# Side-chain preferences of an antibody Fv modelled against NATD1

A lysine in a glycine-rich loop is the most distinctive residue of this site on protein NATD1 from Pristionchus. In the starting antibody Fv, a cluster of heavy-chain aspartates gathered around it. All structures and binding outcomes described here were computed by structure prediction, and none was measured in an assay.

Target sequence: MSVAARVEHIRKSMQFVIKLGGSIPDAHLAYKPVAGNEKVLDFYHTFVPKEAGGKGLAKVLVEAGFKYAGDEGLKVRPTCSYIAKFVEKGATPEQIKVVEDSFKPKL

Starting Fv: VH: EVQLQESGPGLVQPSQSLSITCTVSGFSDDIDEDHWVRQSPGKGLEWLGVIDWDGDKYYNAAFISRLSISKDNSKSQVFFKMNSLQTNDTAIYFCVRSNDFWDGMLYWGQGTLVTVSA VL: DVLMTQTPLSLPVSLGDQASISCRSSQTDLYEFLNKFIEWYLQKPGQSPKLLIYKASDRASGVPDRFSGSGSGTDFTLKISRVEAADLGVYYCFQRLILPLTFGGGTKLEIK

Binder residues carry the prefix H: (heavy) or L: (light), target residues carry none, and numbering is sequential along each chain.

The lysine, K55, formed salt bridges with H:D52, H:D54 and H:D56. Nearby, H:F101 packed against Y82, K85, F86 and G90, while the light chain covered R6, G53, G56, L57 and V60. Each variant was compared with its parent, the best design up to that point.

## 1. Positions L:96 and L:99

R to E at position L:96 with L to I at L:99 had essentially no effect on predicted binding. The glutamate only grazed G53 and G54. The isoleucine kept the packing on G53 and added a main-chain hydrogen bond with E51, but H:W53 left K85 and H:Y58 left G54. Gains and losses may have cancelled, and the parent was kept.

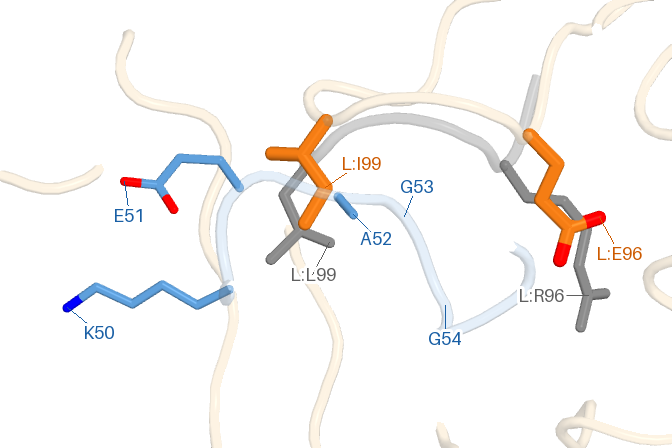
L to I at L:99 and R to E at L:96 beside K50 to G54, with old side chains gray, new ones orange and target residues blue. These views use one predicted model apiece and draw its polar contacts as dashes; a bond that most other predictions lack is treated as absent in the text.

## 2. Positions H:52 and H:101

Upon substitution of D to E at position H:52 and F to D at H:101, the complex was predicted to form less readily. H:E52 preserved the salt bridge with K55. H:D101, however, scarcely reached Y82 and gave up the phenylalanine's packing and its backbone hydrogen bond to K59. A small carboxylate probably replaced the ring poorly. The parent stood.

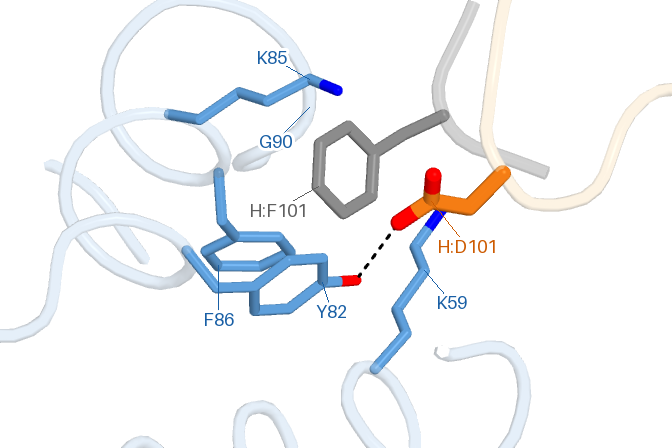
F to D at H:101, with K59, Y82, K85 and F86.

## 3. Position H:101

With F to I at position H:101, predicted binding weakened. The isoleucine lay against G56 and K59, abandoning Y82, K85, F86 and G90, and a new salt bridge from H:D100 to K59 did not compensate. This lone substitution suggested that hydrophobicity was insufficient without the reach and flat face of the ring. It was discarded.

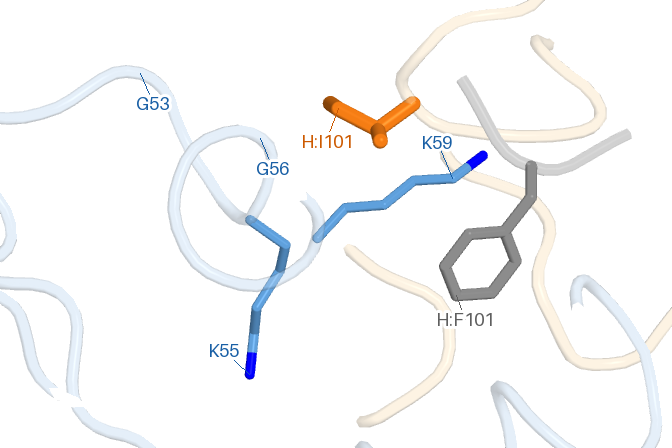
F to I at H:101 near G56 and K59, with the old binder laid onto the new pose.

## 4. Positions L:97 and L:99

L to D at both positions L:97 and L:99 was strongly unfavorable in the prediction. The leucines had packed on L57 and G53, respectively, and the variant could not be placed reliably on the target. Carboxylates beside nonpolar surface and the acidic E51 were plausibly costly. Neither was retained.

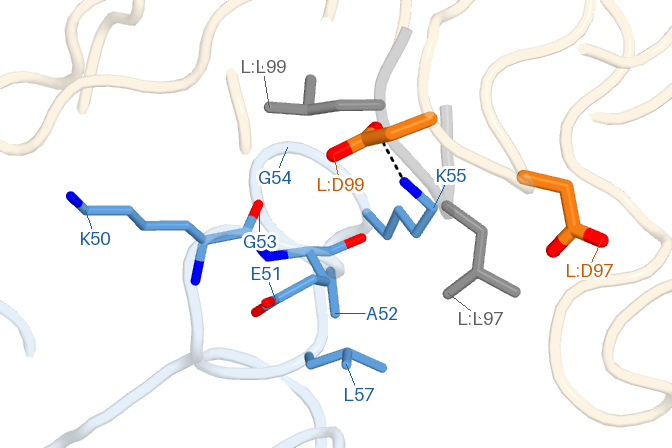
L to D at L:99 and L:97, with E51, G53 and L57.

## 5. Positions H:30 and L:30

Upon substitution of D to R at position H:30 and L to R at L:30, the complex was predicted to form far less readily. No dependable pose emerged. The original residues had only skirted K89 and R6, respectively, so repulsion from those basic residues seemed likelier than lost packing. The parent remained.

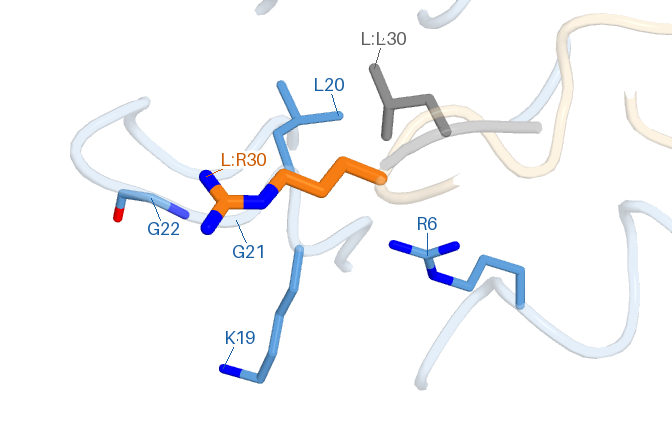
L to R at L:30 near R6, K19 and L20, with the variant laid onto the earlier design's pose.

## 6. Positions L:30 and L:37

With L to S at position L:30 and F to P at L:37, predicted binding weakened sharply. The pose became uncertain. L:L30 had been marginal, but L:F37 had covered G56 and V60; proline removed that ring and might also have distorted the loop. The two effects were not separable, and both substitutions were dropped.

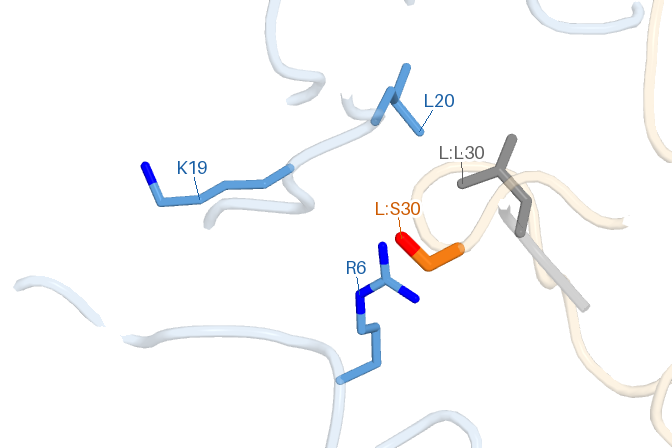
L to S at L:30 near R6 and L20, with the variant laid onto the earlier design's pose.

## 7. Position L:33

F to L at position L:33 was predicted to be favorable. The phenylalanine had packed on R6 and V60, whereas leucine only brushed I18, L57 and V60. The binder's L:K55 also no longer lay close to the like-charged K59. A smaller side chain may have let the Fv settle better, although the contacts did not fully explain the gain. This variant became the parent.

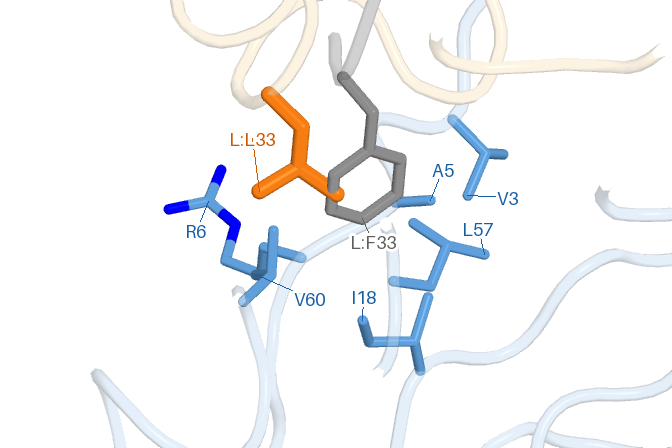
F to L at L:33, with R6, I18, L57 and V60.

## 8. Positions H:54, H:102, L:30 and L:33

Upon substitution of D to R at position H:54, W to K at H:102, L to R at L:30 and L to P at L:33, the complex was predicted to form less readily. The pose shifted. H:R54 put a positive charge where a salt bridge with K55 had been, L:R30 loosened the packing on L20, and L:P33 merely grazed A4 and A5. H:102 lacked a steady contact before and after. The charge reversal was one likely liability, and the parent was kept.

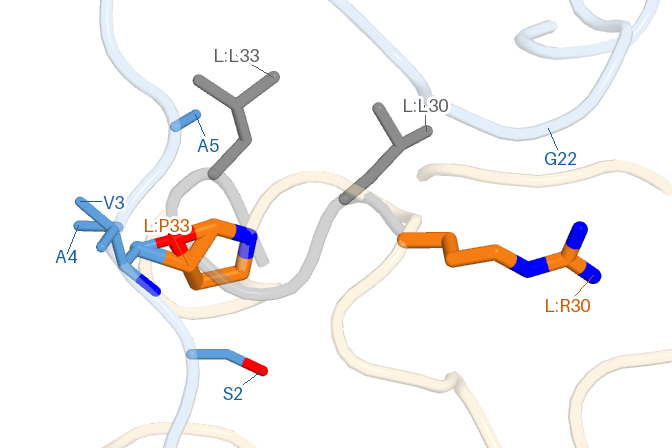
L to P at L:33 and L to R at L:30 near V3, A4, A5 and G22, with the old binder laid onto the new pose.

## 9. Positions H:29, H:100, H:101 and L:99

With D to S at position H:29, D to R at H:100, F to L at H:101 and L to R at L:99, predicted binding fell steeply. No credible pose remained. The variant removed the acid paired with K89, another lying against K55, the ring on Y82 and F86, and the leucine on G53. Added arginines probably also suited this lysine-rich surface badly. Nothing was carried forward.

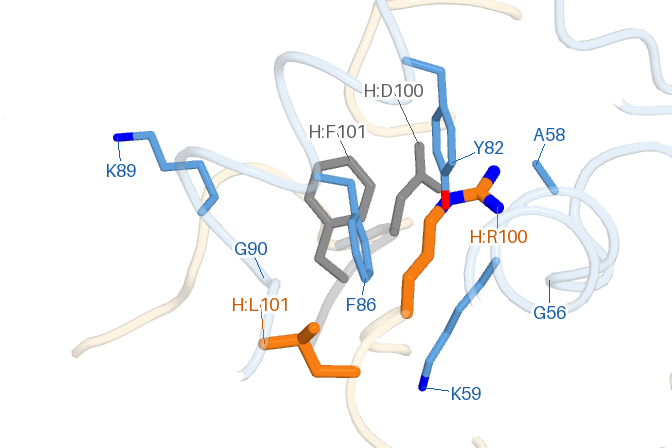
F to L at H:101 and D to R at H:100, with K59, Y82, F86 and K89.

## 10. Positions H:101, L:29, L:31 and L:33

F to Y at position H:101, D to Y at L:29, Y to V at L:31 and L to H at L:33 were jointly predicted to be unfavorable. In a shifted pose, H:Y101 hydrogen-bonded to Y82 but lost its packing on K85, F86, K89 and G90, and H:D54 parted from K55. L:Y29 reached V3, L:H33 packed on V60, and L:31 stayed out of contact. The added hydroxyl may have displaced the ring, though it was not tested alone. The parent stood.

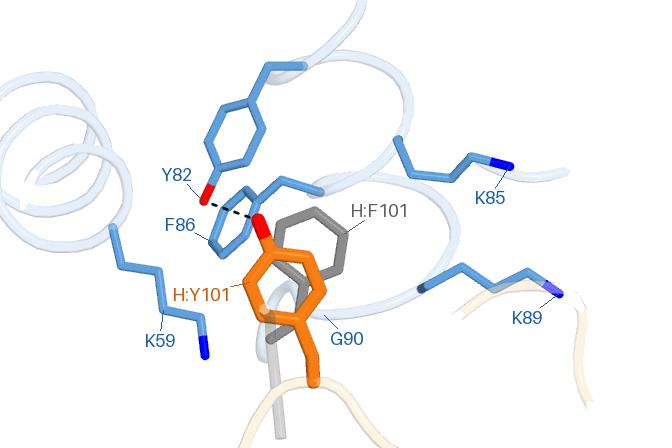
F to Y at H:101, with K59, Y82, K85 and F86.

## 11. Positions H:101 and L:98

Upon substitution of F to V at position H:101 and I to D at L:98, the complex was predicted to form much less readily. Its geometry could not be established. Valine was probably too short to span Y82 to G90, while aspartate introduced a charge where isoleucine had grazed A52. Both were set aside.

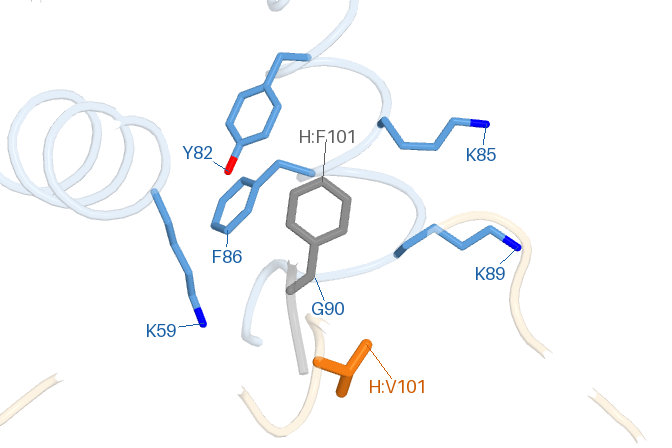
F to V at H:101 near Y82, K85 and F86, with the variant laid onto the earlier design's pose.

## 12. Positions H:58 and L:30

With Y to F at position H:58 and L to I at L:30, predicted binding held about steady. H:F58 lost the tyrosine's packing on K50, while L:I30 rested on L20 as leucine had. These conservative changes appeared tolerable together, but the parent was not replaced.

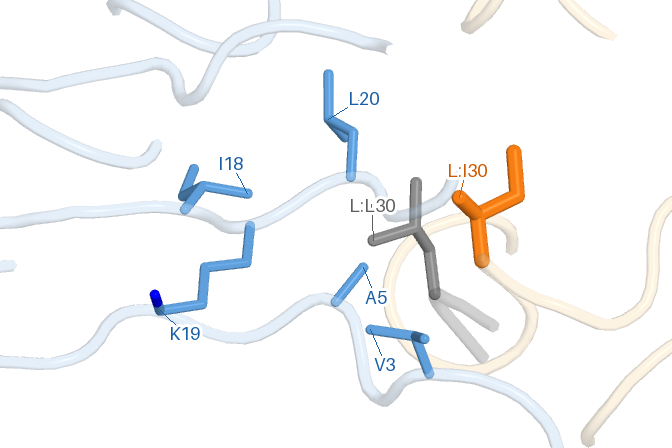
L to I at L:30, with I18, K19 and L20.

## 13. Positions H:29 and L:29

D to E at position H:29 with D to F at L:29 was unfavorable in the prediction. H:E29 kept the salt bridge with K89 but no longer packed on it. L:F29 reached L20, where the aspartate had made no steady contact. The contacts gave no clear explanation, although removing an acid from a binder facing basic residues may have mattered. The parent was retained.

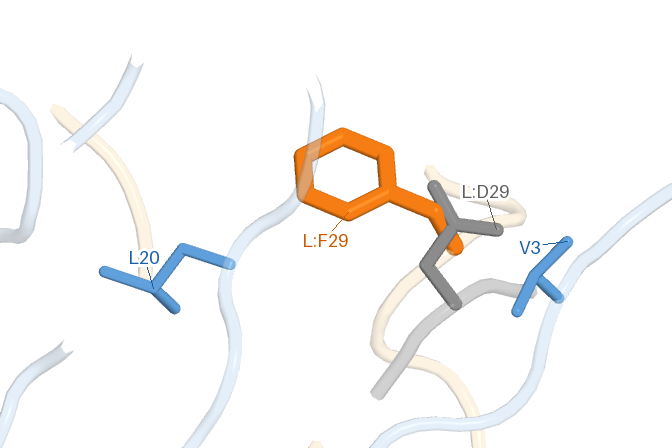
D to F at L:29, with V3 and L20.

## 14. Positions L:30 and L:99

Upon substitution of L to I at position L:30 and L to N at L:99, the complex was predicted to form more readily. L:I30 again rested on L20. L:N99 exchanged packing on G53 for a hydrogen bond to the K50 backbone, along with packing and a main-chain hydrogen bond at E51. The backbone of H:K57 also bonded to K50. A neutral amide suits exposed loop backbone and was the likelier contributor, though it was not isolated. Both substitutions entered the parent.

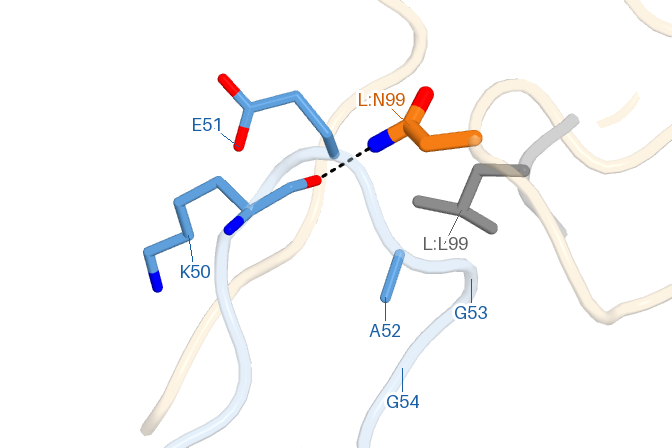
L to N at L:99, with K50, E51 and G53.

## 15. Positions H:30 and L:98

With D to Q at position H:30 and I to Y at L:98, predicted binding weakened. H:D30 had by then formed salt bridges with K85 and K89, whereas the neutral glutamine only brushed K85. L:Y98 packed on L20 in place of light contact with E51 to G53. The lost charge pairing plausibly outweighed that packing, and the variant was dropped.

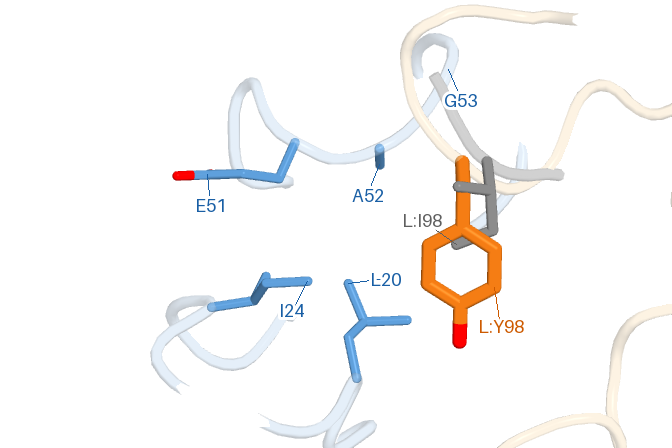
I to Y at L:98, with L20, E51, A52 and G53.

## 16. Positions L:30 and L:98

I to L at both positions L:30 and L:98 was predicted to be favorable. The restored L:L30 still packed on L20, and L:L98 still skirted E51 to G53. Elsewhere, H:D52 gained packing on K55 and L:L33 lost it on I18. These small differences did not account for the improvement. The variant became the parent.

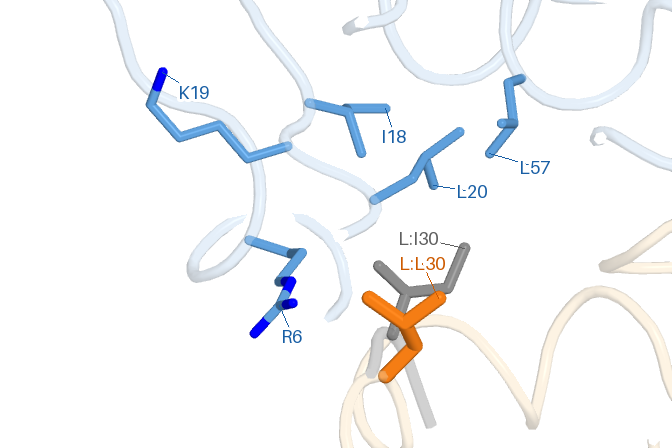
I to L at L:30, with R6, I18, L20 and L57.

## 17. Positions L:97 and L:99

Upon substitution of L to H at position L:97 and N to E at L:99, the complex was predicted to form far less readily. No trustworthy pose was obtained. In the parent, L:L97 had shared a main-chain hydrogen bond with G53, and L:N99 had bonded to K50 and E51. Glutamate lacks the amide's side-chain donor and may have repelled E51, though histidine could also have disturbed the loop. The parent stood.

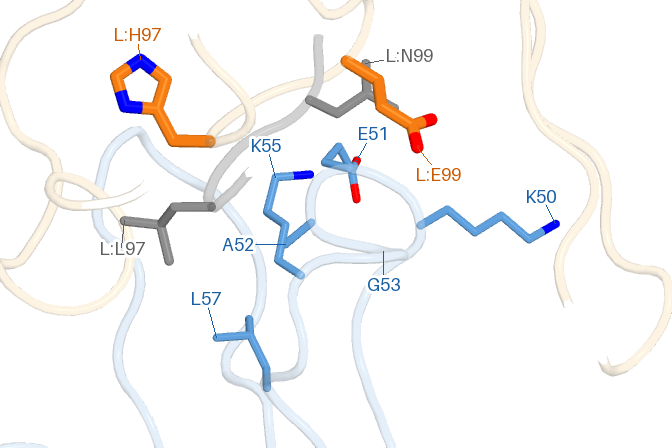
N to E at L:99 and L to H at L:97, with K50, E51, G53 and L57.

## 18. Positions H:31, H:102, L:36 and L:101

With I to V at position H:31, W to G at H:102, K to L at L:36 and L to P at L:101, predicted binding improved. The partners were unchanged: K85 and K89 for H:V31, V3 for L:L36, G53 for L:P101, and none steadily for H:102. Removing a positive charge or altering loop shape may have helped, but the contacts singled out no cause. All four were carried forward.

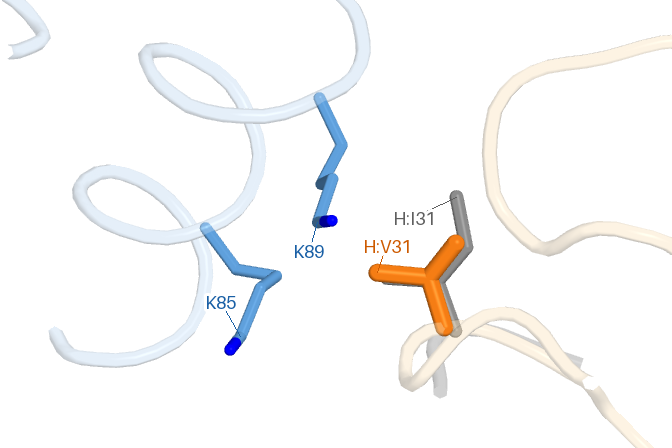
I to V at H:31, with K85 and K89.

## What the predictions favored

Variant 18 was the best design overall, with a confidently modelled interface and far better predicted binding than the start. It differed from the starting Fv by H:V31, H:G102, L:L33, L:L36, L:L98, L:N99 and L:P101.

Final Fv: VH: EVQLQESGPGLVQPSQSLSITCTVSGFSDDVDEDHWVRQSPGKGLEWLGVIDWDGDKYYNAAFISRLSISKDNSKSQVFFKMNSLQTNDTAIYFCVRSNDFGDGMLYWGQGTLVTVSA VL: DVLMTQTPLSLPVSLGDQASISCRSSQTDLYELLNLFIEWYLQKPGQSPKLLIYKASDRASGVPDRFSGSGSGTDFTLKISRVEAADLGVYYCFQRLLNPPTFGGGTKLEIK

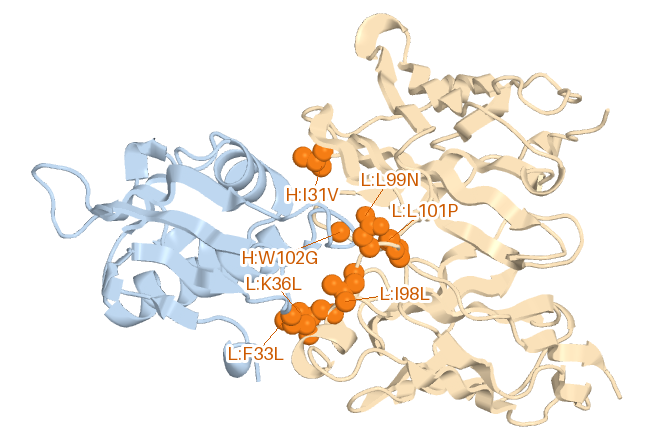
The final complex, with the target pale blue, the binder pale orange and side chains that differ from the start as orange spheres.

The predictions favored acids facing the target's basic residues: H:D52, H:D54 and H:D56 around K55, H:D29 at K89, H:D30 at K85 and K89, and L:E32 at R6. They also favored phenylalanine at H:101, spread across Y82, K85, F86, K89 and G90. Every variant replacing it fared worse, although only isoleucine was tested alone.

On the light chain, the preferred design presented leucines at L:30, L:33, L:36 and L:97 to V3, R6, L20 and L57, with L:F37 over G56, L57 and V60. Along the loop from K50 to G53, it relied on backbone hydrogen bonds and a neutral asparagine at L:99.

The changes to avoid, mostly inferred from combined substitutions, were new arginines near the basic residues, loss of the paired aspartates, proline at L:33 or L:37, and loss of the H:101 ring. Despite the site's many lysines, acids were not favored everywhere: every variant that placed a charged side chain at L:97, L:98 or L:99 was predicted to bind far more weakly.